Target, an M91 family zinc metallopeptidase from Escherichia albertii: MQRLDPLGLIVVFTGDKDAQEKLKSAYETVKTSKYGKIMIETLEKSQKTYTITKGDDNDAWYDHENNHNTIYVDPDFHPDVPIDLACNNNGKEKASTAILLAHEIGHAYWNTGNENYILENAENPIRKTLSMCLRTEYYNVK

Starting design, a 64-residue minibinder: PKIDEAFLAAIDAIDADTPEGLLKIMEIIRKHARKNGIDFDPDSAFAEEDDEDGRRYRRRRNRP

Computed backbone of the complex, before any changes:
Amino acid sequence: MQRLDPLGLIVVFTGDKDAQEKLKSAYETVKTSKYGKIMIETLEKSQKTYTITKGDDNDAWYDHENNHNTIYVDPDFHPDVPIDLACNNNGKEKASTAILLAHEIGHAYWNTGNENYILENAENPIRKTLSMCLRTEYYNVK
Amino acid sequence: PKIDEAFLAAIDAIDADTPEGLLKIMEIIRKHARKNGIDFDPDSAFAEEDDEDGRRYRRRRNRP
Repeated sequence: MQRLDPLGLIVVFTGDKDAQEKLKSAYETVKTSKYGKIMIETLEKSQKTYTITKGDDNDAWYDHENNHNTIYVDPDFHPDVPIDLACNNNGKEKASTAILLAHEIGHAYWNTGNENYILENAENPIRKTLSMCLRTEYYNVK
Repeated sequence: PKIDEAFLAAIDAIDADTPEGLLKIMEIIRKHARKNGIDFDPDSAFAEEDDEDGRRYRRRRNRP
């Protein structure tokens, strides 16, 4: 029987129950990446409480204002993102819930709004360790 | 570059399942953030403000 650390594992899922189940599954997928696991465990051991929830439809973002530390991901949101053509001839893929969550966890982990930094140092490392094609640009592809 | 191969390889070489390994990894990560001008202290993000749009690395993905 695991005992919770008295300092707490402070990542909570809130909101719609179906969304919570999808977000928890995505969270576990991110943890199968060694790099994703390191980021997540760092957040879980922090003194801050991080909330993961569905916000608005078709949206994914991290809100650090006023110590809210809320990660928003709509689990039904799957925008096309550009990927390495050498890896996939289509040059784009639908972003999974797991990879959107990994990106926003990256913002929380690195505490920066620099999207290119998050792409290079959070999203793409997780993509690589999950054997996915690397994303080439931050902007979404229509 | 889309990915920092050297940074990722340095982390991959360390056993993250030990406390000592995790501390080494955390130090590598802190050094990497500093070299890239990323403020690892949450309070410094507010002090910098250089990302006038950026406190919003968030709100916009789809442009309401």

The site was mostly helical, taking in target residues Lys34 to Tyr50 and Ala108 to Lys128, plus nearby loops. All structures and outcomes here came from prediction rather than measurement, and real binding may differ.

Trial 1 changed binder Asp4 to Ser and Pro42 to Gln. As far as predicted binding went, this was detrimental. It removed a loop charge and a rigid residue in helix 3, but neither the variant nor the starting template could be placed reliably on the target, so contacts offered no explanation.

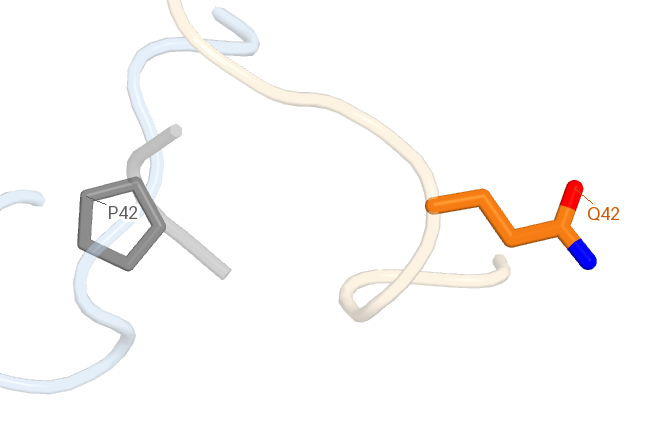
Pro42 to Gln, with the old binder overlaid on the new pose, the old side chain gray and the new orange; target residues, otherwise blue, were too distant to draw. In every panel, a dashed line is a polar contact in that particular model; some don't hold up in repeat predictions, and the text doesn't count them.

Had Ile11 to Met and Asp17 to Pro been adopted from trial 2, the target would have been held more weakly, by prediction. Helix 1 traded a branched side chain for a flexible one and a loop lost a charge, with the binding mode still uncertain.

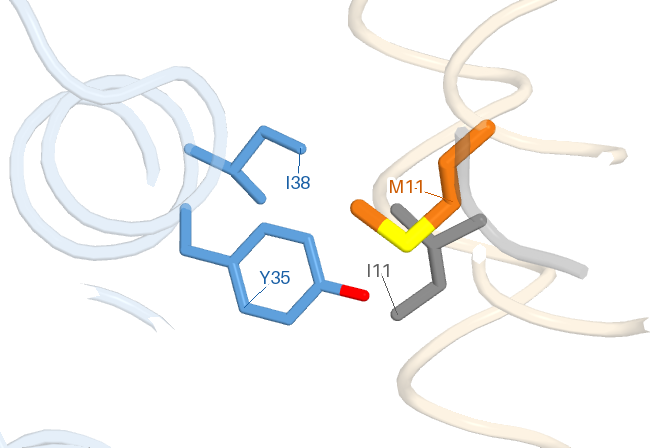
Ile11 to Met, with target Tyr35 and Ile38.

Trial 3 combined Pro1 to Tyr, Asp4 to Arg, Ile29 to Met and Arg61 to Met. Predicted verdict: a loss. Position 29 lay in helix 2 and the others in loops, and no single mutation could be blamed.

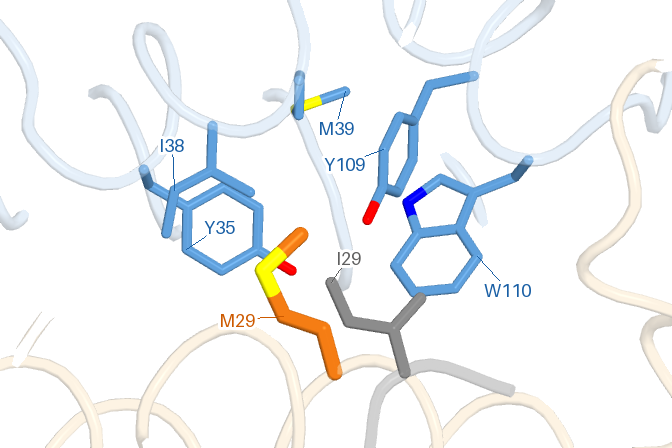
Ile29 to Met, with target Tyr35, Ile38, Tyr109 and Trp110.

With Tyr57 to Leu and Arg61 to Lys in trial 4, the binder's modelled hold was essentially unchanged. Both sat in the C-terminal tail, and the binder still lacked a dependable placement.

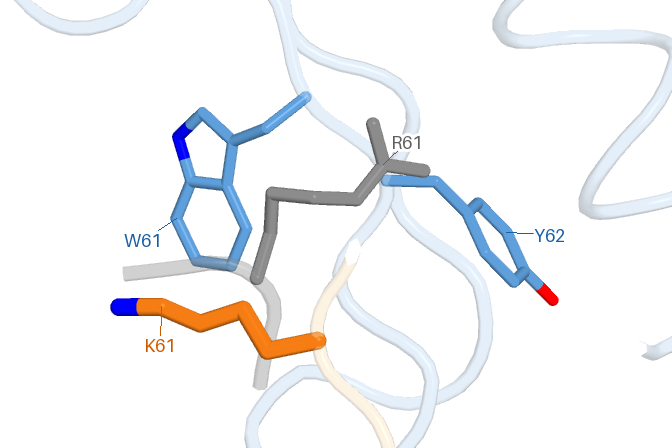
Arg61 to Lys in overlay, with target Trp61 and Tyr62.

Given Ile3 to Val, Asp4 to Met, Ala16 to Ser and Arg58 to Leu, trial 5 was expected to fall short of the template. All were loop positions, and the complex was too uncertain to say why.

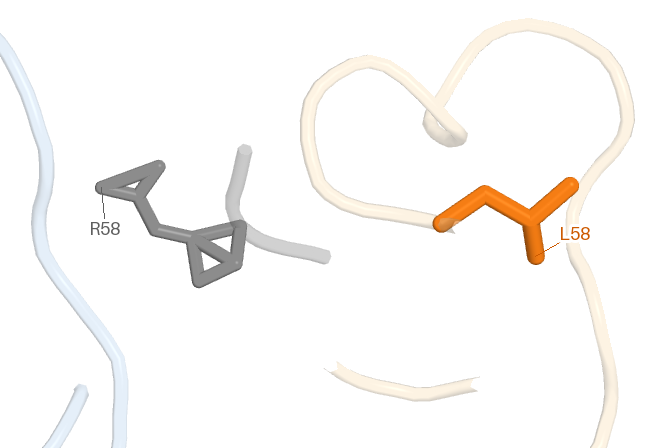
Arg58 to Leu in overlay, with no target residue near enough to draw.

For predicted binding, trial 6's Ile25 to Ala and Phe46 to Leu were neutral. Trimming these hydrophobic side chains in helices 2 and 3 left the docking unresolved.

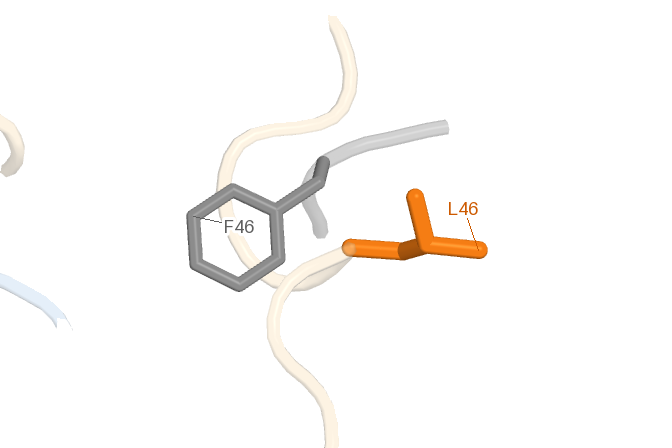
Phe46 to Leu in overlay, with no target residue in range.

Had trial 7's Ile11 to Tyr and Ala45 to Met been adopted, the expected hold would have been about equally tight. Extra bulk in helices 1 and 3 produced no trustworthy interface, and the starting design remained the template.

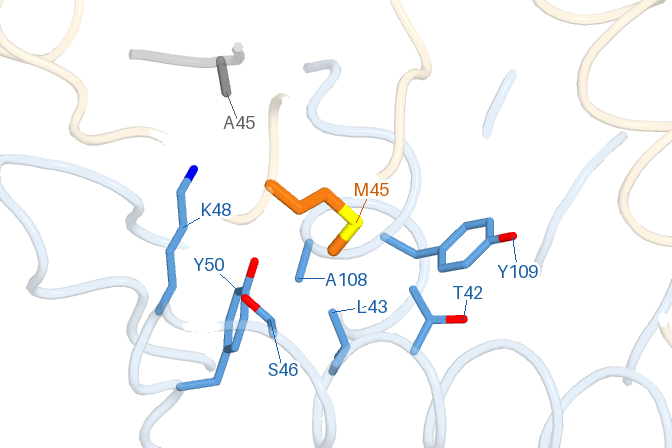
Ala45 to Met in overlay, with target Thr42, Ser46, Tyr50 and Tyr109.

Trial 8 made Ile29 to Ser and Asn36 to His, both in helix 2. Predicted verdict: a large gain. The binder now took a defined position, with its Ser29 against target Trp110 and its His36 against target Tyr117. The small serine plausibly made room for the bulky tryptophan, which would fit the lack of benefit from the variant carrying Met29, while histidine offered the tyrosine a ring to lean on. Neither mutation was tested alone, and both entered the template.

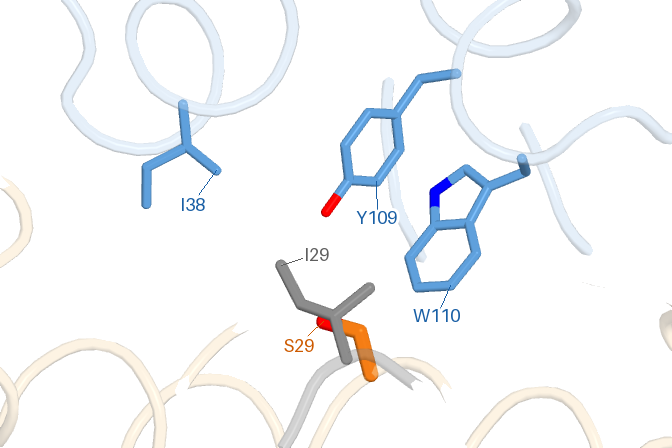
Ile29 to Ser, with target Ile38, Tyr109 and Trp110.

With Ala13 to Arg, Leu22 to Phe, Ser44 to Asp and Ala45 to Lys in trial 9, the computed hold tightened. In helix 3, binder Ala45 had simply rested against target Gln47. The lysine lay along target Thr42 and Tyr109 and hydrogen-bonded to Tyr50 and the backbone of Ala108 and Tyr109, while its own backbone bonded to target Ser46 and Gln47. Lysine suits such a spot, since its hydrocarbon stem can pack while its amine reaches carbonyls at a helix end.

In helix 2, binder Leu22 had only grazed target Lys45, whereas the larger Phe22 packed against both that residue and Thr42. Binder position 13 stayed without a lasting contact, and position 44 still just brushed target Lys48. The binder also shifted, bringing its Met26 onto target Tyr109, its Phe46 onto target Lys45, and its Asp17 near the like-charged target Glu41. Positions 22 and 45 looked the likeliest contributors, though neither was isolated. All four mutations were carried forward.

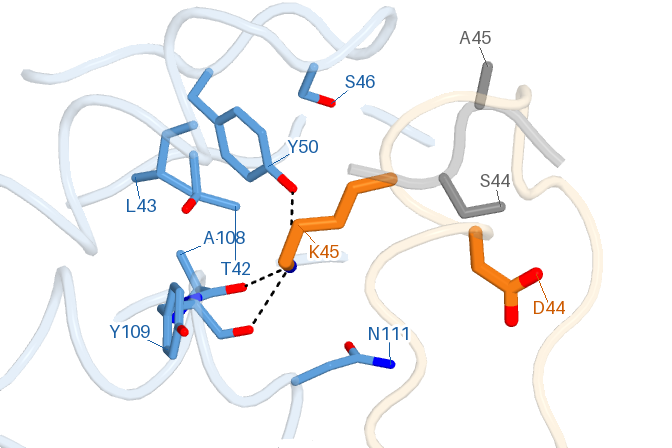
Ala45 to Lys and Ser44 to Asp in overlay, with target Thr42, Ser46, Tyr50, Ala108 and Tyr109.

Given Ile11 to Leu, Ile38 to Thr, Phe40 to Met and Tyr57 to Ala, trial 10 was expected to bind less well than the template. Binder position 11 lost its contacts with target Lys34 and Tyr35. In the loop after helix 2, Thr38 bonded to the backbone of target Trp110 and Asn111 but gave up packing against Asn114 and Tyr117. Binder Met40 stayed on target Tyr109 and Trp110, and position 57 remained uninvolved. The shifted pose added a salt bridge from binder Asp12 to target Lys34 but cost binder Lys45 some contacts. The new polar contacts may not have repaid the lost packing.

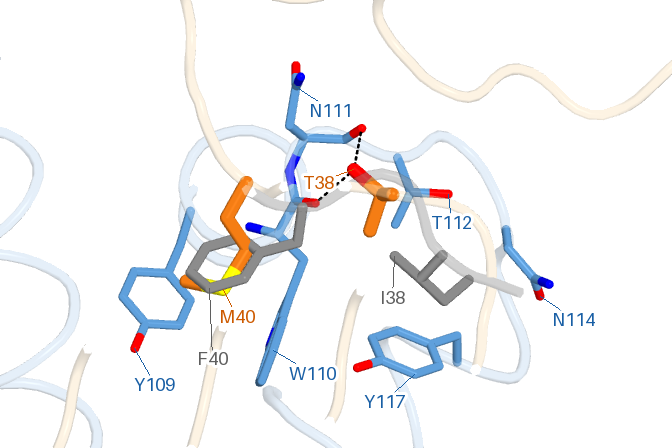
Ile38 to Thr and Phe40 to Met, with target Tyr109, Trp110, Asn111, Thr112 and Tyr117.

As far as modelled binding went, Pro1 to Asn and Ala47 to Gly in trial 11 were neutral. The binder's N-terminal residue stopped packing against target Asp84, Leu134 and Thr136, while loop position 47 gained a backbone hydrogen bond to target Gln47. Binder Ser29 also gained a bond to target Tyr109, and binder Lys45 lost its bond to Tyr50. These changes either cancelled or mattered little.

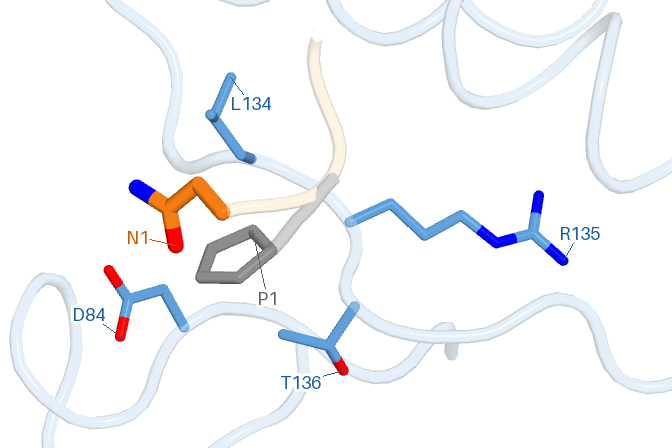
Pro1 to Asn, with target Asp84, Leu134, Arg135 and Thr136.

Had Asp4 to Ser and Glu49 to Asn been kept from trial 12, the predicted hold would have been much the same. Binder Asp4 had sat near the like charge of target Glu120, and serine instead hydrogen-bonded to Glu120 and Asn121. Position 49 lost a glancing contact with target Lys48. As the pose moved, binder His32 left target Tyr117 for Asn121, perhaps offsetting the relief of repulsion.

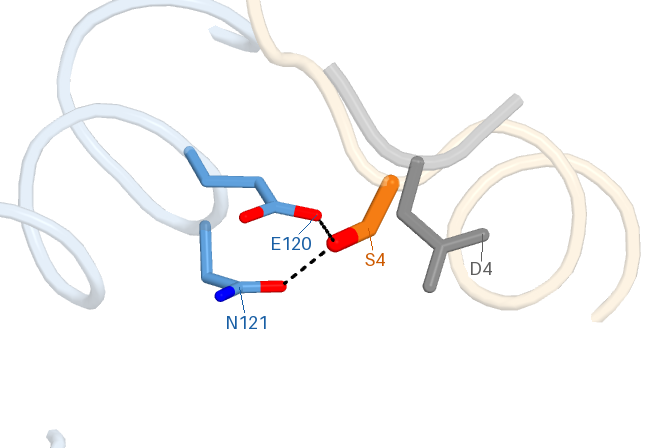
Asp4 to Ser, with target Glu120 and Asn121.

Trial 13 brought Phe7 to Tyr, Ile25 to Val, Phe46 to Leu and Arg58 to Gly. Computed verdict: neutral. Binder Tyr7 in helix 1 and Val25 in helix 2 preserved packing against target Trp110 and Ile38 respectively, as conservative swaps often do. Binder Leu46 no longer reached target Lys45, and position 58 had no lasting contact either way. The pose shifted and shed some other contacts without evident cost.

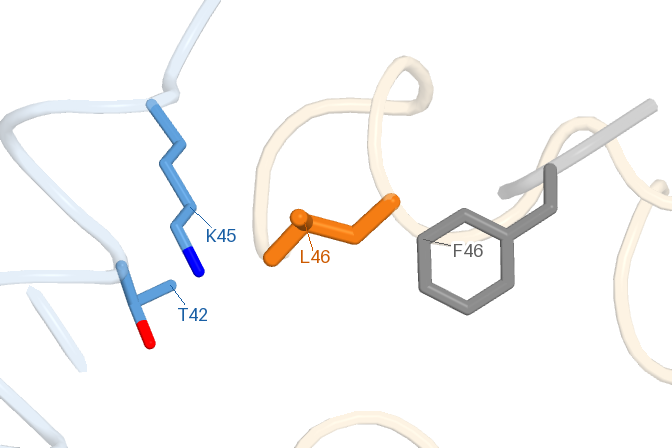
Phe46 to Leu in overlay, with target Thr42 and Lys45.

With Asp43 to Lys and Ala47 to Gly in trial 14, the modelled hold stayed about level. Both new residues, in and just after helix 3, only skimmed target Gln47, which may be why a charge reversal was tolerated. Again binder Ser29 gained a bond to target Tyr109 while binder Lys45 lost one to Tyr50.

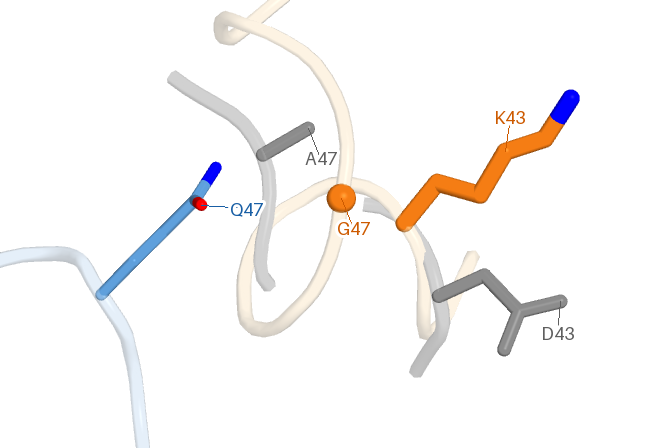
Ala47 to Gly and Asp43 to Lys, with target Gln47.

Given Ile3 to Asp, His36 to Gln, Asp50 to Ala and Arg60 to Ala, trial 15 was expected to fall far short of the template. The binder no longer docked reliably. Its Ile3 had nestled among target Asn124, Pro125, Lys128 and Leu134, and its His36 against Tyr117, while positions 50 and 60 had no steady partners. Putting a charge into a hydrophobic contact and removing the histidine ring were therefore the main suspects.

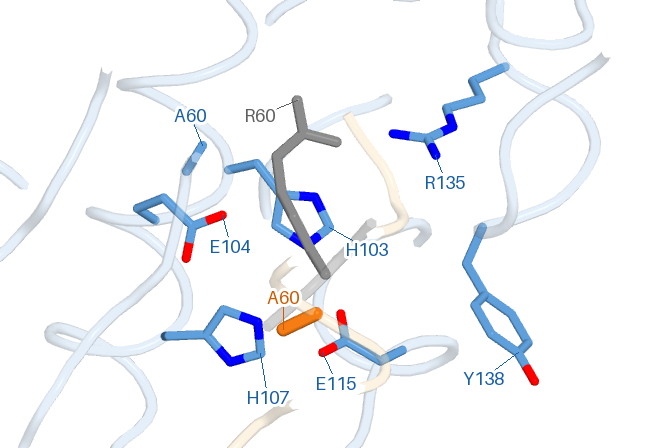
Arg60 to Ala, with target His103, Glu104, His107 and Glu115.

For predicted binding, trial 16's Ile14 to Met, Ala33 to Val, Phe40 to Trp and Arg58 to Ala were strongly detrimental, and the placement again became uncertain. Binder Ala33 in helix 2 and Phe40 had both packed against target Trp110, with Phe40 also on Tyr109, so enlarging them may have crowded those rings. Binder Ile14 had bonded to target Lys34 only through its backbone, and Arg58 had no steady contact, though neither mutation could be ruled out.

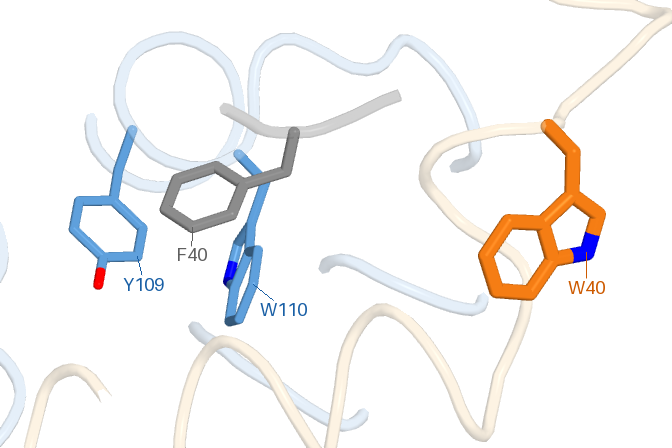
Phe40 to Trp, with the variant laid onto the template's pose beside target Tyr109 and Trp110.

The best design was the template from trial 9, carrying Ala13 to Arg, Leu22 to Phe, Ile29 to Ser, Asn36 to His, Ser44 to Asp and Ala45 to Lys. It had a confidently modelled interface and was predicted to bind far better than the start.

Final sequence: PKIDEAFLAAIDRIDADTPEGFLKIMEISRKHARKHGIDFDPDDKFAEEDDEDGRRYRRRRNRP

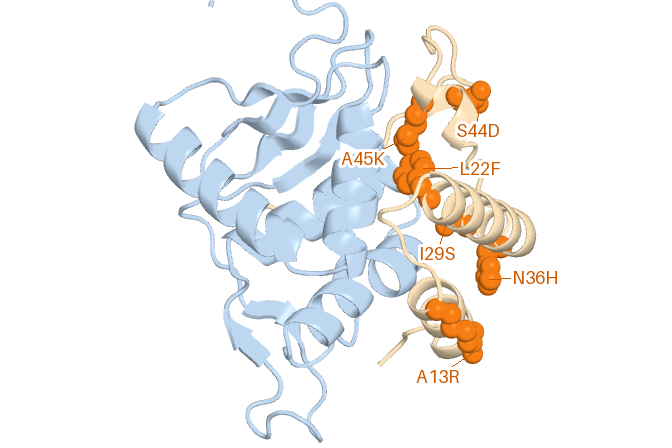
The final complex, with the target pale blue, the binder pale orange and the mutated side chains as orange spheres.

Overall, the predictions favored a binder fitted around target Tyr109, Trp110 and Tyr117: small side chains at binder positions 29 and 33, histidine at 36, and hydrophobic Ile38 and Phe40. They also favored an aromatic at 22 over target Thr42, a lysine at 45 reaching the backbone of target Ala108 and Tyr109, and isoleucines at 3 and 11 against target Pro125 and Tyr35 respectively. Binder positions 1, 43 and 47 tolerated change, as did 7, 25 and 46 when it was conservative. Because mutations always came in groups, each preference was an inference. On that footing, the predictions argued against a charge at 3, extra bulk at 33 and 40, and trading hydrophobic packing for additional hydrogen bonds.